Q: What is the target here, and where does the antibody start from?

A: The target is NusB, a transcription antitermination protein from a Rhodospirillaceae bacterium; the sequence may be only one domain of it. In bacteria, NusB helps RNA polymerase read through termination signals, notably in ribosomal RNA genes.
Target sequence: MTQQNEKATGGSFAAKRLTRLVAVQALYQASYDEEDLGTILKRCLSESDAILNDEESGGERIGEKPDAQLLSQITQGVTQHRAALEEILAGALSEKFSAGRMEILLKTILLAGVFELHHHAEIPAGVIISDYVDVTHAFFNTKEPGLVNAVLDRLAKALRS

Q: And the antibody is an Fv, numbered straight along each chain.
Starting sequences: VH: EVQLVESGGGLVKPGGSLKLSCAASGFGKFLTLISWVRQTPEKRLEWVATIMLLIDNKYYPDSVKGRFTISRDNAKNSLYLQMSSLRSEDTAMYYCARLLLLGGGNYFFYYWGQGTSVTVSS VL: EIVLTQSPALMAASPGEKVTITCSVSLSVSRLRLFWYQQKSETSPKPWIYGTSNLASGVPVRFSGSGSGTSYSLTISSMEAEDAATYYCQQGTVDTYTFGGGTKLEIK

Structure prediction before any mutation:
């Protein structure tokens, strides 16, 4: 059935949501490829721009451009603070979800969300949560967006109080 | 520039097998979904397989599940559709298509190849 | 399972006529997940309308799309000869995609 509890958009990403999507992809690839993060980011930006700015696709409606500063902040921040972020995340998950059941991409989304909730205090928590729920929808269509919303909402209350 | 070129179609007997290829330029992992969509002689469009390259997830409709397998070869910038246990209703033009993400998990079949023809005839 | 039923299956229109093609969906779907494609003889389908109402690049402004829930439509405000084609609606999520049966539109 059609669900309206996610933030619906008119068929395009805003620049900040695209940036968060690119950040998640880059972090996910970095966990497997052992490639330099800078190289991964350059490739992700190039591939993202090509998808969103293709002349035949009407570029501007699909071709929002990522915010390079935000992208760097998220990817470097998650990498630099990984152990602390994992500890924060583990505290918000039930025991039955913490031990190897979580798909790695889903965990990456949550870590990026936790990072921004903790380190980007100037951004309203609702904006961060809504954008990472939207990012989750690019990859999953069942329980995962609801899980991301619930976990990040719980952590926002703990981290922003 | 995105280009998709299908090959490997042909005539095959019921119960046989065939492997289709799709050469895809710009073959990266960033949010790239590539699908096979077929068009029957009656002009119906039917989705057949999708691969999400980032996490290597593969999806199929029930009509082909267990008989068709989508796969990729990053070294050759190619995708494949391995078809087995072919039936007369699998006769179609097979297109390779690249999907474009439009926020909220909404994927649009934006880039299409020219197709390769498969005929299953007893 | 979601079934898309297009109506009519076949129609003809004179130049200048308004044309409306409908797509009925067996279960309510998000209007953001409803798409249209145009296909001319001997060619691949082309992206035409996305998210119910947004025109793809190069689509003439005489085309429009509307709808919600179980009922969607594609409209041509003033038919032109180049608009003769088959139109398909489609819905889906990341793991499942379904097309309508098509509407063949001919010029009189």
């Amino acid at each position: 059935m059609t669900q309206q509890n996610e933030k619906a958009t008119g068929g395009s990403f805003a620049a900040k949501r695209l940036t968060r999507l690119v950040a998640v992809q880059a972090l996910y690839q970095a966990s497997y490829d052992e490639e330099d993060l800078g190289t991964i980011l350059k490739r992700c930006l190039s591939e993202s721009d090509a998808i969103l700015n293709d002349e035949e696709s009407g570029g501007e409606r699909i071709g929002e451009k990522p915010d390079a500063q935000l992208l760097s902040q998220i990817t470097q921040g998650v990498t630099q603070h990984r152990a602390a972020l994992e500890e924060i995340l583990a505290g918000a998950l039930s025991e039955k979800f913490s031990a190897g059941r979580m798909e790695i991409l889903l965990k990456t989304i949550l870590l990026a969300g936790v990072f921004e909730l903790h380190h980007h205090a100037e951004i309203p928590a609702g904006v961060i949560i809504s954008d990472y729920v939207d990012v989750t929808h690019a990859f999953f269509n069942t329980k995962e967006p609801g899980l991301v919303n619930a976990v990040l909402d719980r952590l926002a209350k703990a981290l922003r109080s | 520039e995105v280009q998709l070129v299908e090959s490997g179609g042909g005539l095959v007997k019921p119960g046989g097998s065939l492997k289709l290829s799709c050469a895809a330029s710009g073959f990266g992992k960033f949010l790239t979904l590539i699908s096979w969509v077929r068009q029957t002689p009656e002009k119906r469009l039917e989705w057949v397989a999708t691969i999400m390259l980032l996490i290597d997830n593969k999806y199929y409709p029930d009509s082909v599940k267990g008989r068709f397998t989508i796969s990729r070869d990053n070294a050759k910038n190619s995708l494949y559709l391995q078809m087995s246990s072919l039936r007369s209703e699998d006769t179609a033009m097979y297109y390779c298509a690249r999907l474009l993400l439009l926020g909220g998990g909404n994927y649009f079949f934006y880039y299409w190849g020219q197709g390769t023809s498969v005929t299953v005839s007893s | 399972e979601i079934v898309l039923t297009q109506s009519p299956a076949l129609m003809a229109a004179s130049p200048g006529e308004k044309v409306t093609i409908t797509c009925s969906v067996s279960l309510s779907v998000s209007r953001l997940r409803l798409f249209w494609y145009q296909q001319k003889s001997e060619t691949s389908p082309k992206p035409w309308i996305y998210g119910t109402s947004n025109l793809a690049s190069g689509v003439p402004v005489r085309f429009s799309g509307s709808g919600s829930g179980t009922s969607y439509s594609l409209t041509i405000s003033s038919m032109e000869a180049e608009d003769a084609a088959t139109y398909y609606c489609q819905q889906g999520t990341v793991d499942t995609y379904t097309f309508g049966g098509g509407t063949k539109l001919e010029i009189k």
Which part of NusB does it face?

A: Mostly a helical surface. VH F30 packs on the target's V22, Q25, E47, S48 and I51, VH L54 and I55 lie over Y28 and L105, and VL T93 and D95 hydrogen-bond to N141. All of this, structures and binding effects alike, is computed rather than measured, and may be mistaken.

Q: The first trial is VH K29D/L33A/L102G. K29 lies loosely near the target's E47, L33 has no steady contact, and L102 packs on I62. I'd welcome your opinion on whether these swaps push the predicted affinity up or down.

A: Down, by a large margin, so the starting design remains the working design. The model finds no reliable placement for the variant, so there are no new contacts to read. One likely factor is charge: D29 puts an acid near the target's acidic E47. The three swaps can't be separated.

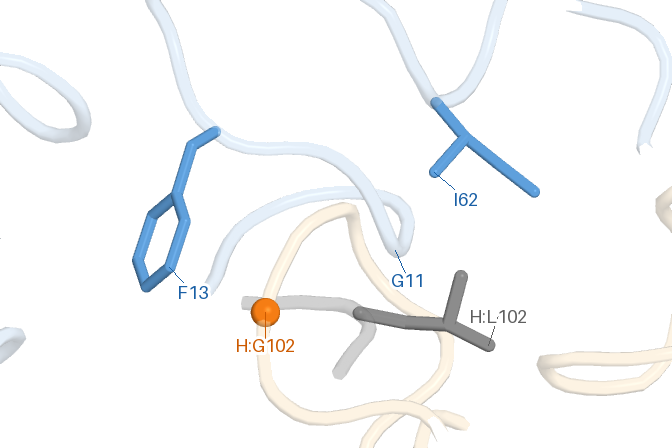
VH L102G near the target's G11, F13 and I62, with the old side chain in gray, the new one in orange and the target's residues in blue. Only one of the repeated predictions is pictured each time, with dashes for its possible hydrogen bonds; the text counts only contacts that most of the models share.

Q: Next, VH M52L/L101Y/Y110F. M52 packs on the target's F139 and L101 on A138, while Y110 packs on E56 and S57 and hydrogen-bonds to their backbone. Might this variant be expected to bind the target more poorly?

A: No; it is predicted to bind better, and all three swaps join the working design. L52 keeps F139, Y101 reaches F13 and L21 as well as A138, and F110 keeps only S57. The larger aromatic ring at 101 may account for the wider contact, though no variant tests it alone.

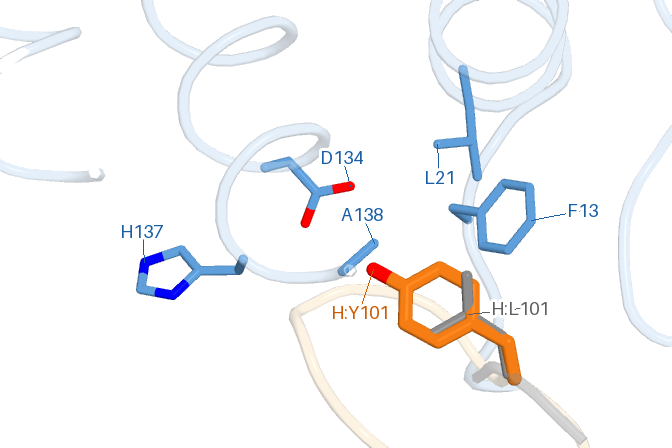
VH L101Y with the target's F13, L21, D134, H137 and A138.

Q: On that design, take VH G28N/L100S/G103V. All three old residues touch the target only lightly: G28 at E47, L100 at I51, G103 at F13 and D134. After these swaps, is the predicted binding going down?

A: Yes, far down, and the working design is unchanged. No trustworthy pose comes back. Perhaps S100, being polar, suits the greasy I51 less well than leucine does, but any of the three could be responsible.

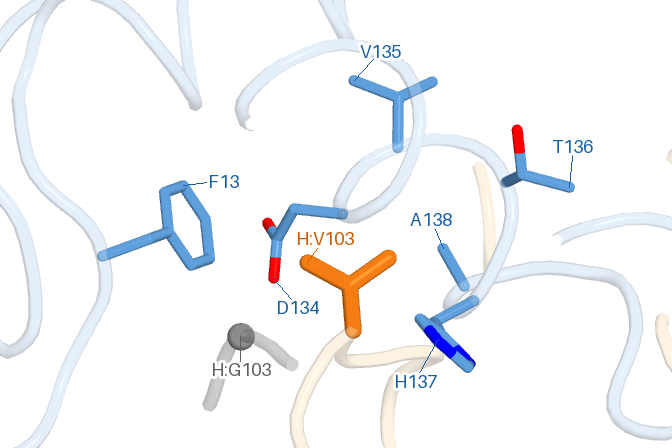
VH G103V with the target's F13, D134, V135, T136, H137 and A138.

Q: Now VH I55V/Y101I/G104N with VL D95H. I55 packs on the target's Y28, R101, L105 and F140; Y101 on F13, L21 and A138. G104 makes a backbone hydrogen bond to D134, and VL D95 hydrogen-bonds to N141 and packs on it. Could you advise me whether this is expected to weaken or strengthen the grip?

A: Weaken it, severely, so none of the four is kept. The variant has no dependable pose. I101 lacks tyrosine's aromatic ring, which may cost some packing, but the blame can't be divided among four swaps.

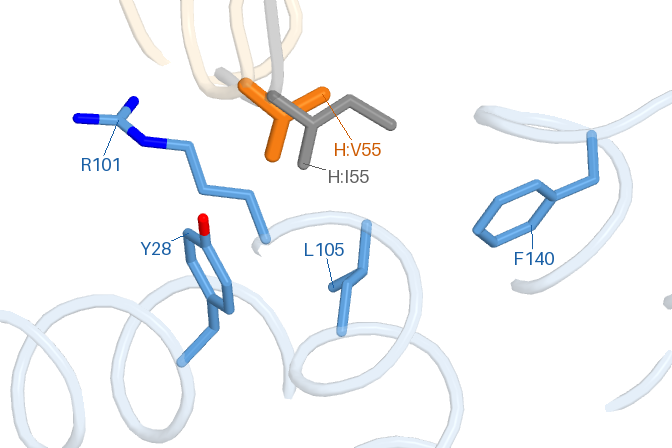
VH I55V with the target's Y28, R101, L105 and F140.

Q: The next trial is VH F30L/R98S. F30 packs on the target's V22, Q25, E47 and S48, with a backbone hydrogen bond to E47; R98 only grazes I51. I'd be obliged if you could tell me whether the pair improves the predicted affinity.

A: No, it drops steeply, and F30 and R98 stay. The antibody is modelled in a different pose, with L30 on the target's R17, L21 and V135 and S98 in no steady contact. Leucine is still greasy, so the contacts show the move without explaining it.

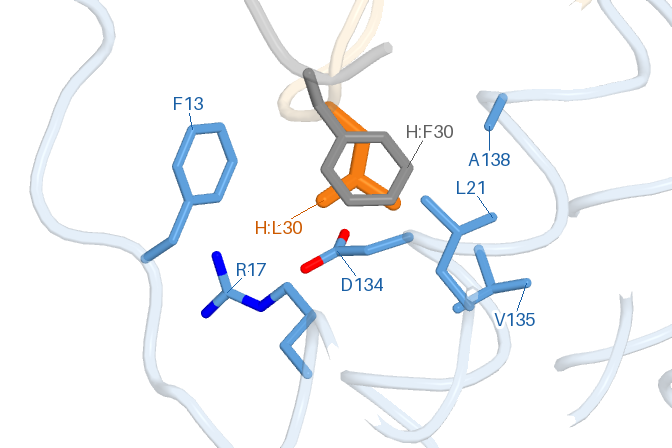
VH F30L with the target's F13, R17, L21, D134, V135 and A138.

Q: What about VH F30H/I55W with VL N54H? F30 and I55 have the contacts already described, and VL N54 lightly touches the target's G10. Is predicted binding worse or better?

A: Worse, so the working design stands. The pose is again different. H30 loses steady contact, W55 packs on the target's I51, L52, R61 and I62, and VL H54 packs on Y28, Y32 and I104 with a hydrogen bond to Y32. Tryptophan may simply be too bulky for isoleucine's old place, though the trial doesn't isolate it.

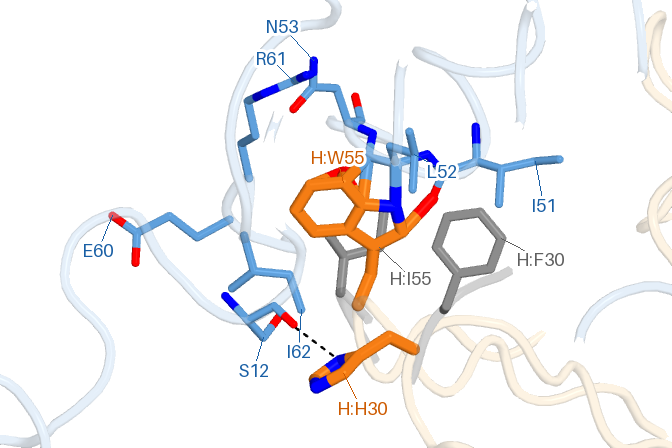
VH I55W and F30H with the target's S12, I51, L52, N53, E60, R61 and I62.

Q: Then VH F30Y/Y101N/L102I/G103N. F30 still packs around the target's V22 and E47, Y101 on F13, L21 and A138; L102 lightly touches G11 and I62, and G103 F13 and D134. Would you expect affinity to go up or down?

A: Down, and far, by the prediction; all four swaps are dropped. No confident placement emerges. N101 is small and polar, probably a poor stand-in for tyrosine against F13 and L21, but it is one change among four.

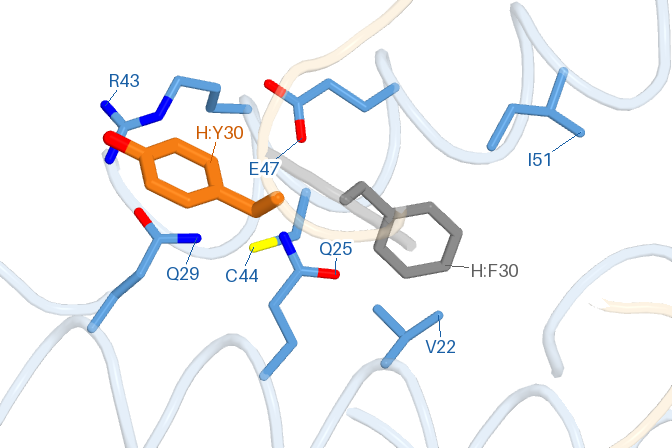
VH F30Y with the target's V22, Q25, Q29, R43, C44, E47 and I51.

Q: A smaller set: VH F30I/I55V. F30 packs on the target's V22, Q25, E47 and S48, and I55 on Y28, R101, L105 and F140. Might this variant be expected to bind more poorly?

A: Yes, poorer binding is predicted, and the working design keeps F30 and I55. The pose shifts: I30 packs on the target's Q25 and C44, while V55 keeps Y28 and L105 but loses R101 and F140. Valine's smaller size may explain the lost reach at 55; whether I30 helps or hurts is left open.

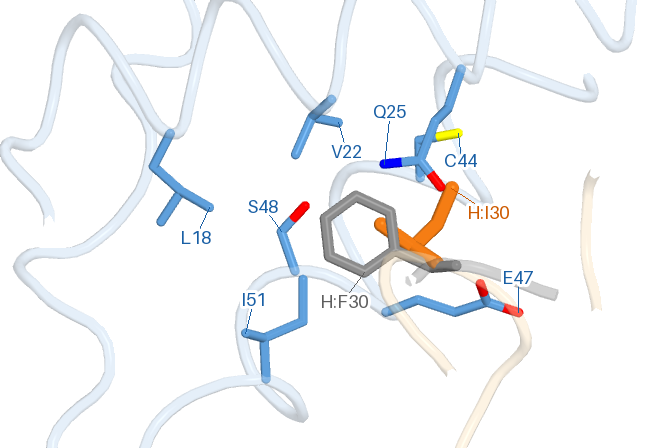
VH F30I with the target's L18, V22, Q25, C44, E47, S48 and I51.

Q: And VH F30W/L54G/I55F/G103K? L54 packs on the target's Q25, Y28, Q29 and F139; the other three have the contacts given before. Does predicted binding go down after these swaps?

A: Yes, it falls a long way, and nothing is carried forward. The pose can't be trusted. G54 has no side chain to cover Y28 and F139, a plausible loss, but the other three swaps may matter as much.

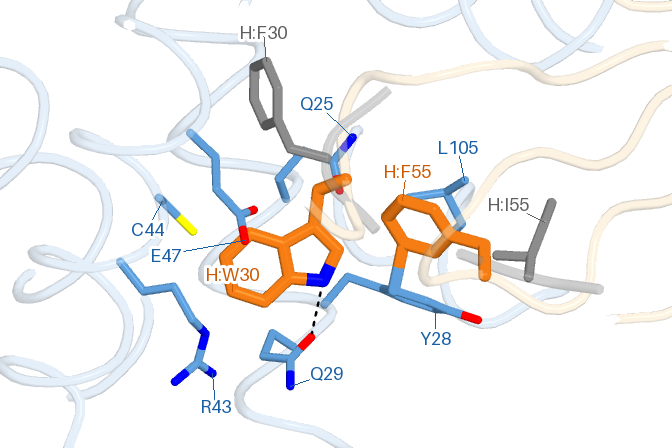
VH F30W and I55F with the target's Q25, Y28, Q29, R43, C44, E47 and L105.

Q: Next, VH F30L/G104D with VL R31Y/L32M. F30 packs as before, G104 makes its backbone hydrogen bond to the target's D134, and neither VL residue has a steady contact. Is the grip expected to weaken or strengthen?

A: Weaken, by a wide margin, so the working design is untouched. Again there is no reliable pose. D104 would bring a negative charge close to the target's D134, and like charges repel; that is a likely contributor, not a proven one.

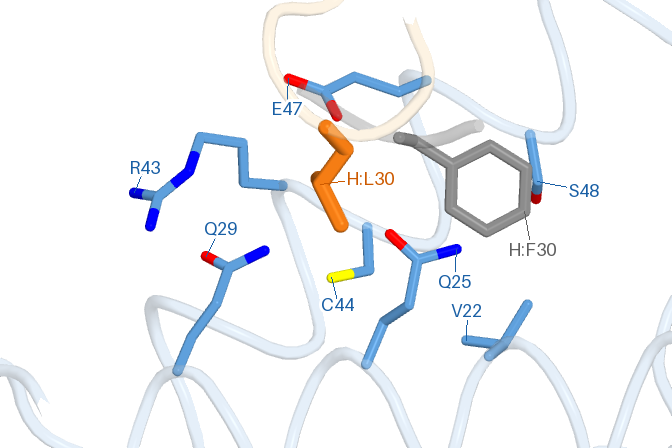
VH F30L with the target's V22, Q25, Q29, R43, C44, E47 and S48.

Q: Consider VH Y101R/F110I with VL L32G/Y50G. Y101 packs on the target's F13, L21 and A138, F110 on S57; VL L32 has no steady contact, and VL Y50, a framework residue, brushes G10. Does this improve the predicted affinity?

A: No, affinity is predicted to drop sharply, and the four swaps are set aside. No pose is credible enough to read. A charged arginine probably suits greasy F13 and L21 less well than tyrosine, though the VL swaps cloud the picture.

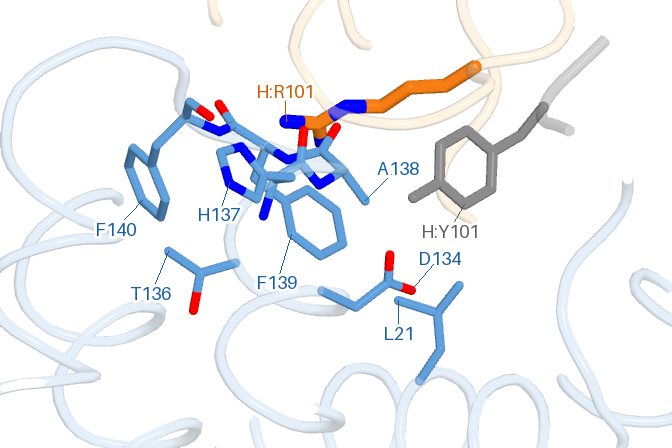
VH Y101R with the target's L21, D134, T136, H137, A138, F139 and F140.

Q: Now VH K29S/L102F. K29 sits loosely by the target's Q25 and E47, and L102 lightly touches G11 and I62. Is predicted binding worse or better?

A: Better, and both swaps enter the working design. S29 makes backbone hydrogen bonds to the target's Q25 and E47, and further hydrogen bonds to Q29 and E47. F102 has no steady contact. The pose shifts, Y101 gains hydrogen bonds to D134, including its backbone, and F110 packs on I62. A small polar serine seems to suit this polar patch, though L102F might have helped indirectly.

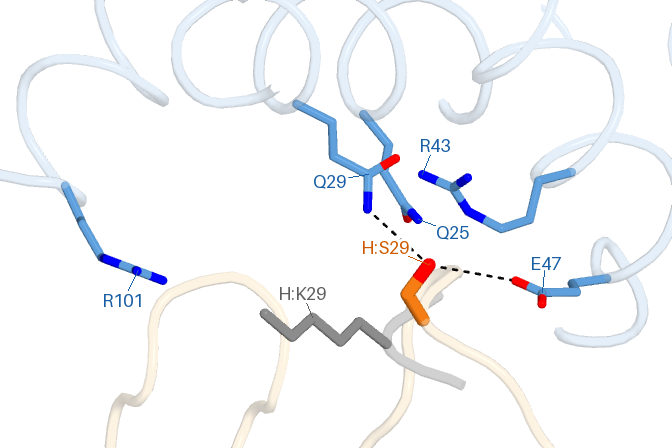
VH K29S with the target's Q25, Q29, R43, E47 and R101.

Q: On the updated design, VH G26S/F30I/D56N/K58I. F30 now packs on the target's L18, L21, V22, Q25 and E47, with a backbone hydrogen bond to E47; the other three have no steady contact. Your opinion: affinity up or down?

A: Up, by the prediction, and all four are carried forward. I30 packs on the target's V22, C44 and S48, and Y101 gains a hydrogen bond to the backbone of A138. S26, N56 and I58 still touch nothing steadily. Isoleucine, compact and greasy, may fit well beside V22 and C44. F30I also appeared beside I55V in a losing trial, so its effect may depend on its company.

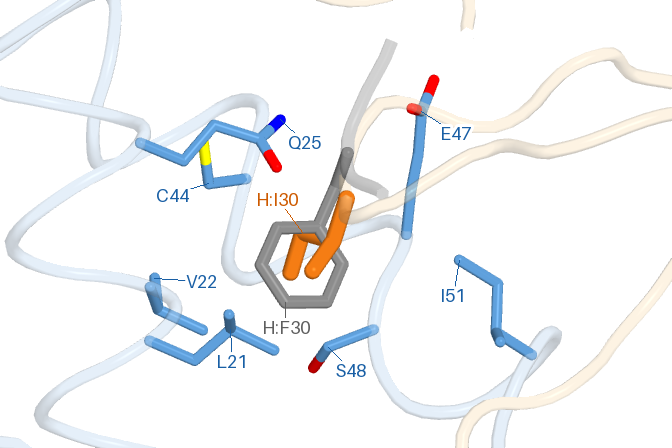
VH F30I with the target's L21, V22, Q25, C44, E47, S48 and I51.

Q: Then VH S29F/I30F with VL R31Y. S29 makes backbone hydrogen bonds to the target's Q25 and E47, its side chain hydrogen-bonds to E47 and to the backbone of R43, and it packs on R43. I30 packs on V22, C44 and S48, and VL R31 packs on H137 and hydrogen-bonds to it. Might this be expected to bind more poorly?

A: Yes, much more poorly, so S29, I30 and VL R31 stay. The model offers no firm pose. F29 can't make the hydrogen bonds of serine's side chain, which is a reasonable suspect, but the three swaps came together.

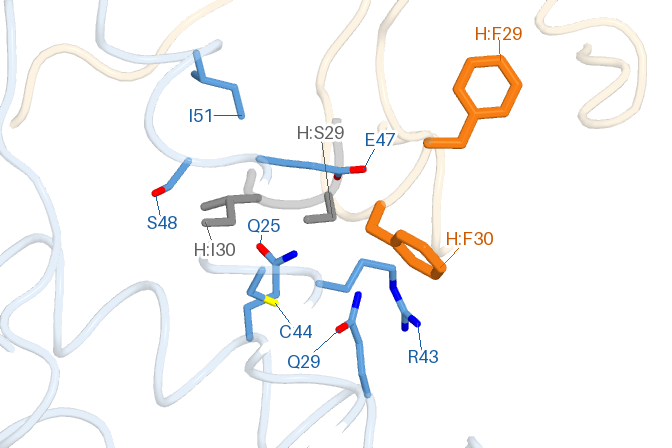
VH I30F and S29F with the target's Q25, Q29, R43, C44, E47, S48 and I51.

Q: Which design is best overall, then?

A: The working design as it now stands, predicted to bind far better than the start. It carries VH G26S/K29S/F30I/M52L/D56N/K58I/L101Y/L102F/Y110F, with VL unchanged.
Final sequences: VH: EVQLVESGGGLVKPGGSLKLSCAASSFGSILTLISWVRQTPEKRLEWVATILLLINNIYYPDSVKGRFTISRDNAKNSLYLQMSSLRSEDTAMYYCARLLYFGGGNYFFFYWGQGTSVTVSS VL: EIVLTQSPALMAASPGEKVTITCSVSLSVSRLRLFWYQQKSETSPKPWIYGTSNLASGVPVRFSGSGSGTSYSLTISSMEAEDAATYYCQQGTVDTYTFGGGTKLEIK

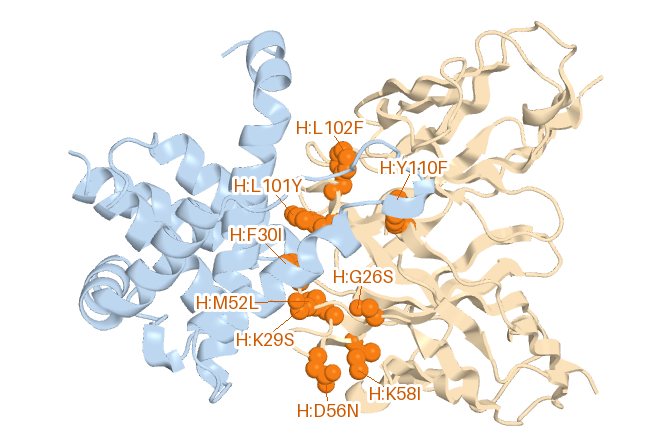
The whole final complex, with the target in pale blue, the binder in pale orange and the side chains that differ from the start as orange spheres.

Q: So what does this target want from a binder?

A: The predictions favor a greasy core with polar contacts around it. At VH 29 they favor a small polar residue: serine bonds with the target's Q25, R43 and E47, while aspartate and phenylalanine came in losing sets. At VH 30, isoleucine against V22 and C44 does best, though phenylalanine served earlier designs; leucine, histidine, tyrosine and tryptophan appeared only in losing sets.

VH L52, L54 and I55 form the greasy cover over F139, Y28 and L105. Glycine at 54, and valine, phenylalanine or tryptophan at 55, all came in losing sets. VH 101 favors tyrosine, which both packs on A138 and hydrogen-bonds to D134; isoleucine, asparagine and arginine fared badly in company. VH G104 is best left as glycine, with its backbone bonded to D134, and VH L100 and F110 offer greasy contact to I62.

On VL, keep R31 for H137, T93 and D95 for N141, and V94 for A138, F139 and F140. Avoid adding acids near E47 or D134, and avoid trimming or overfilling the greasy positions. Since every trial mixed several swaps, these are leanings for each position, not settled rules.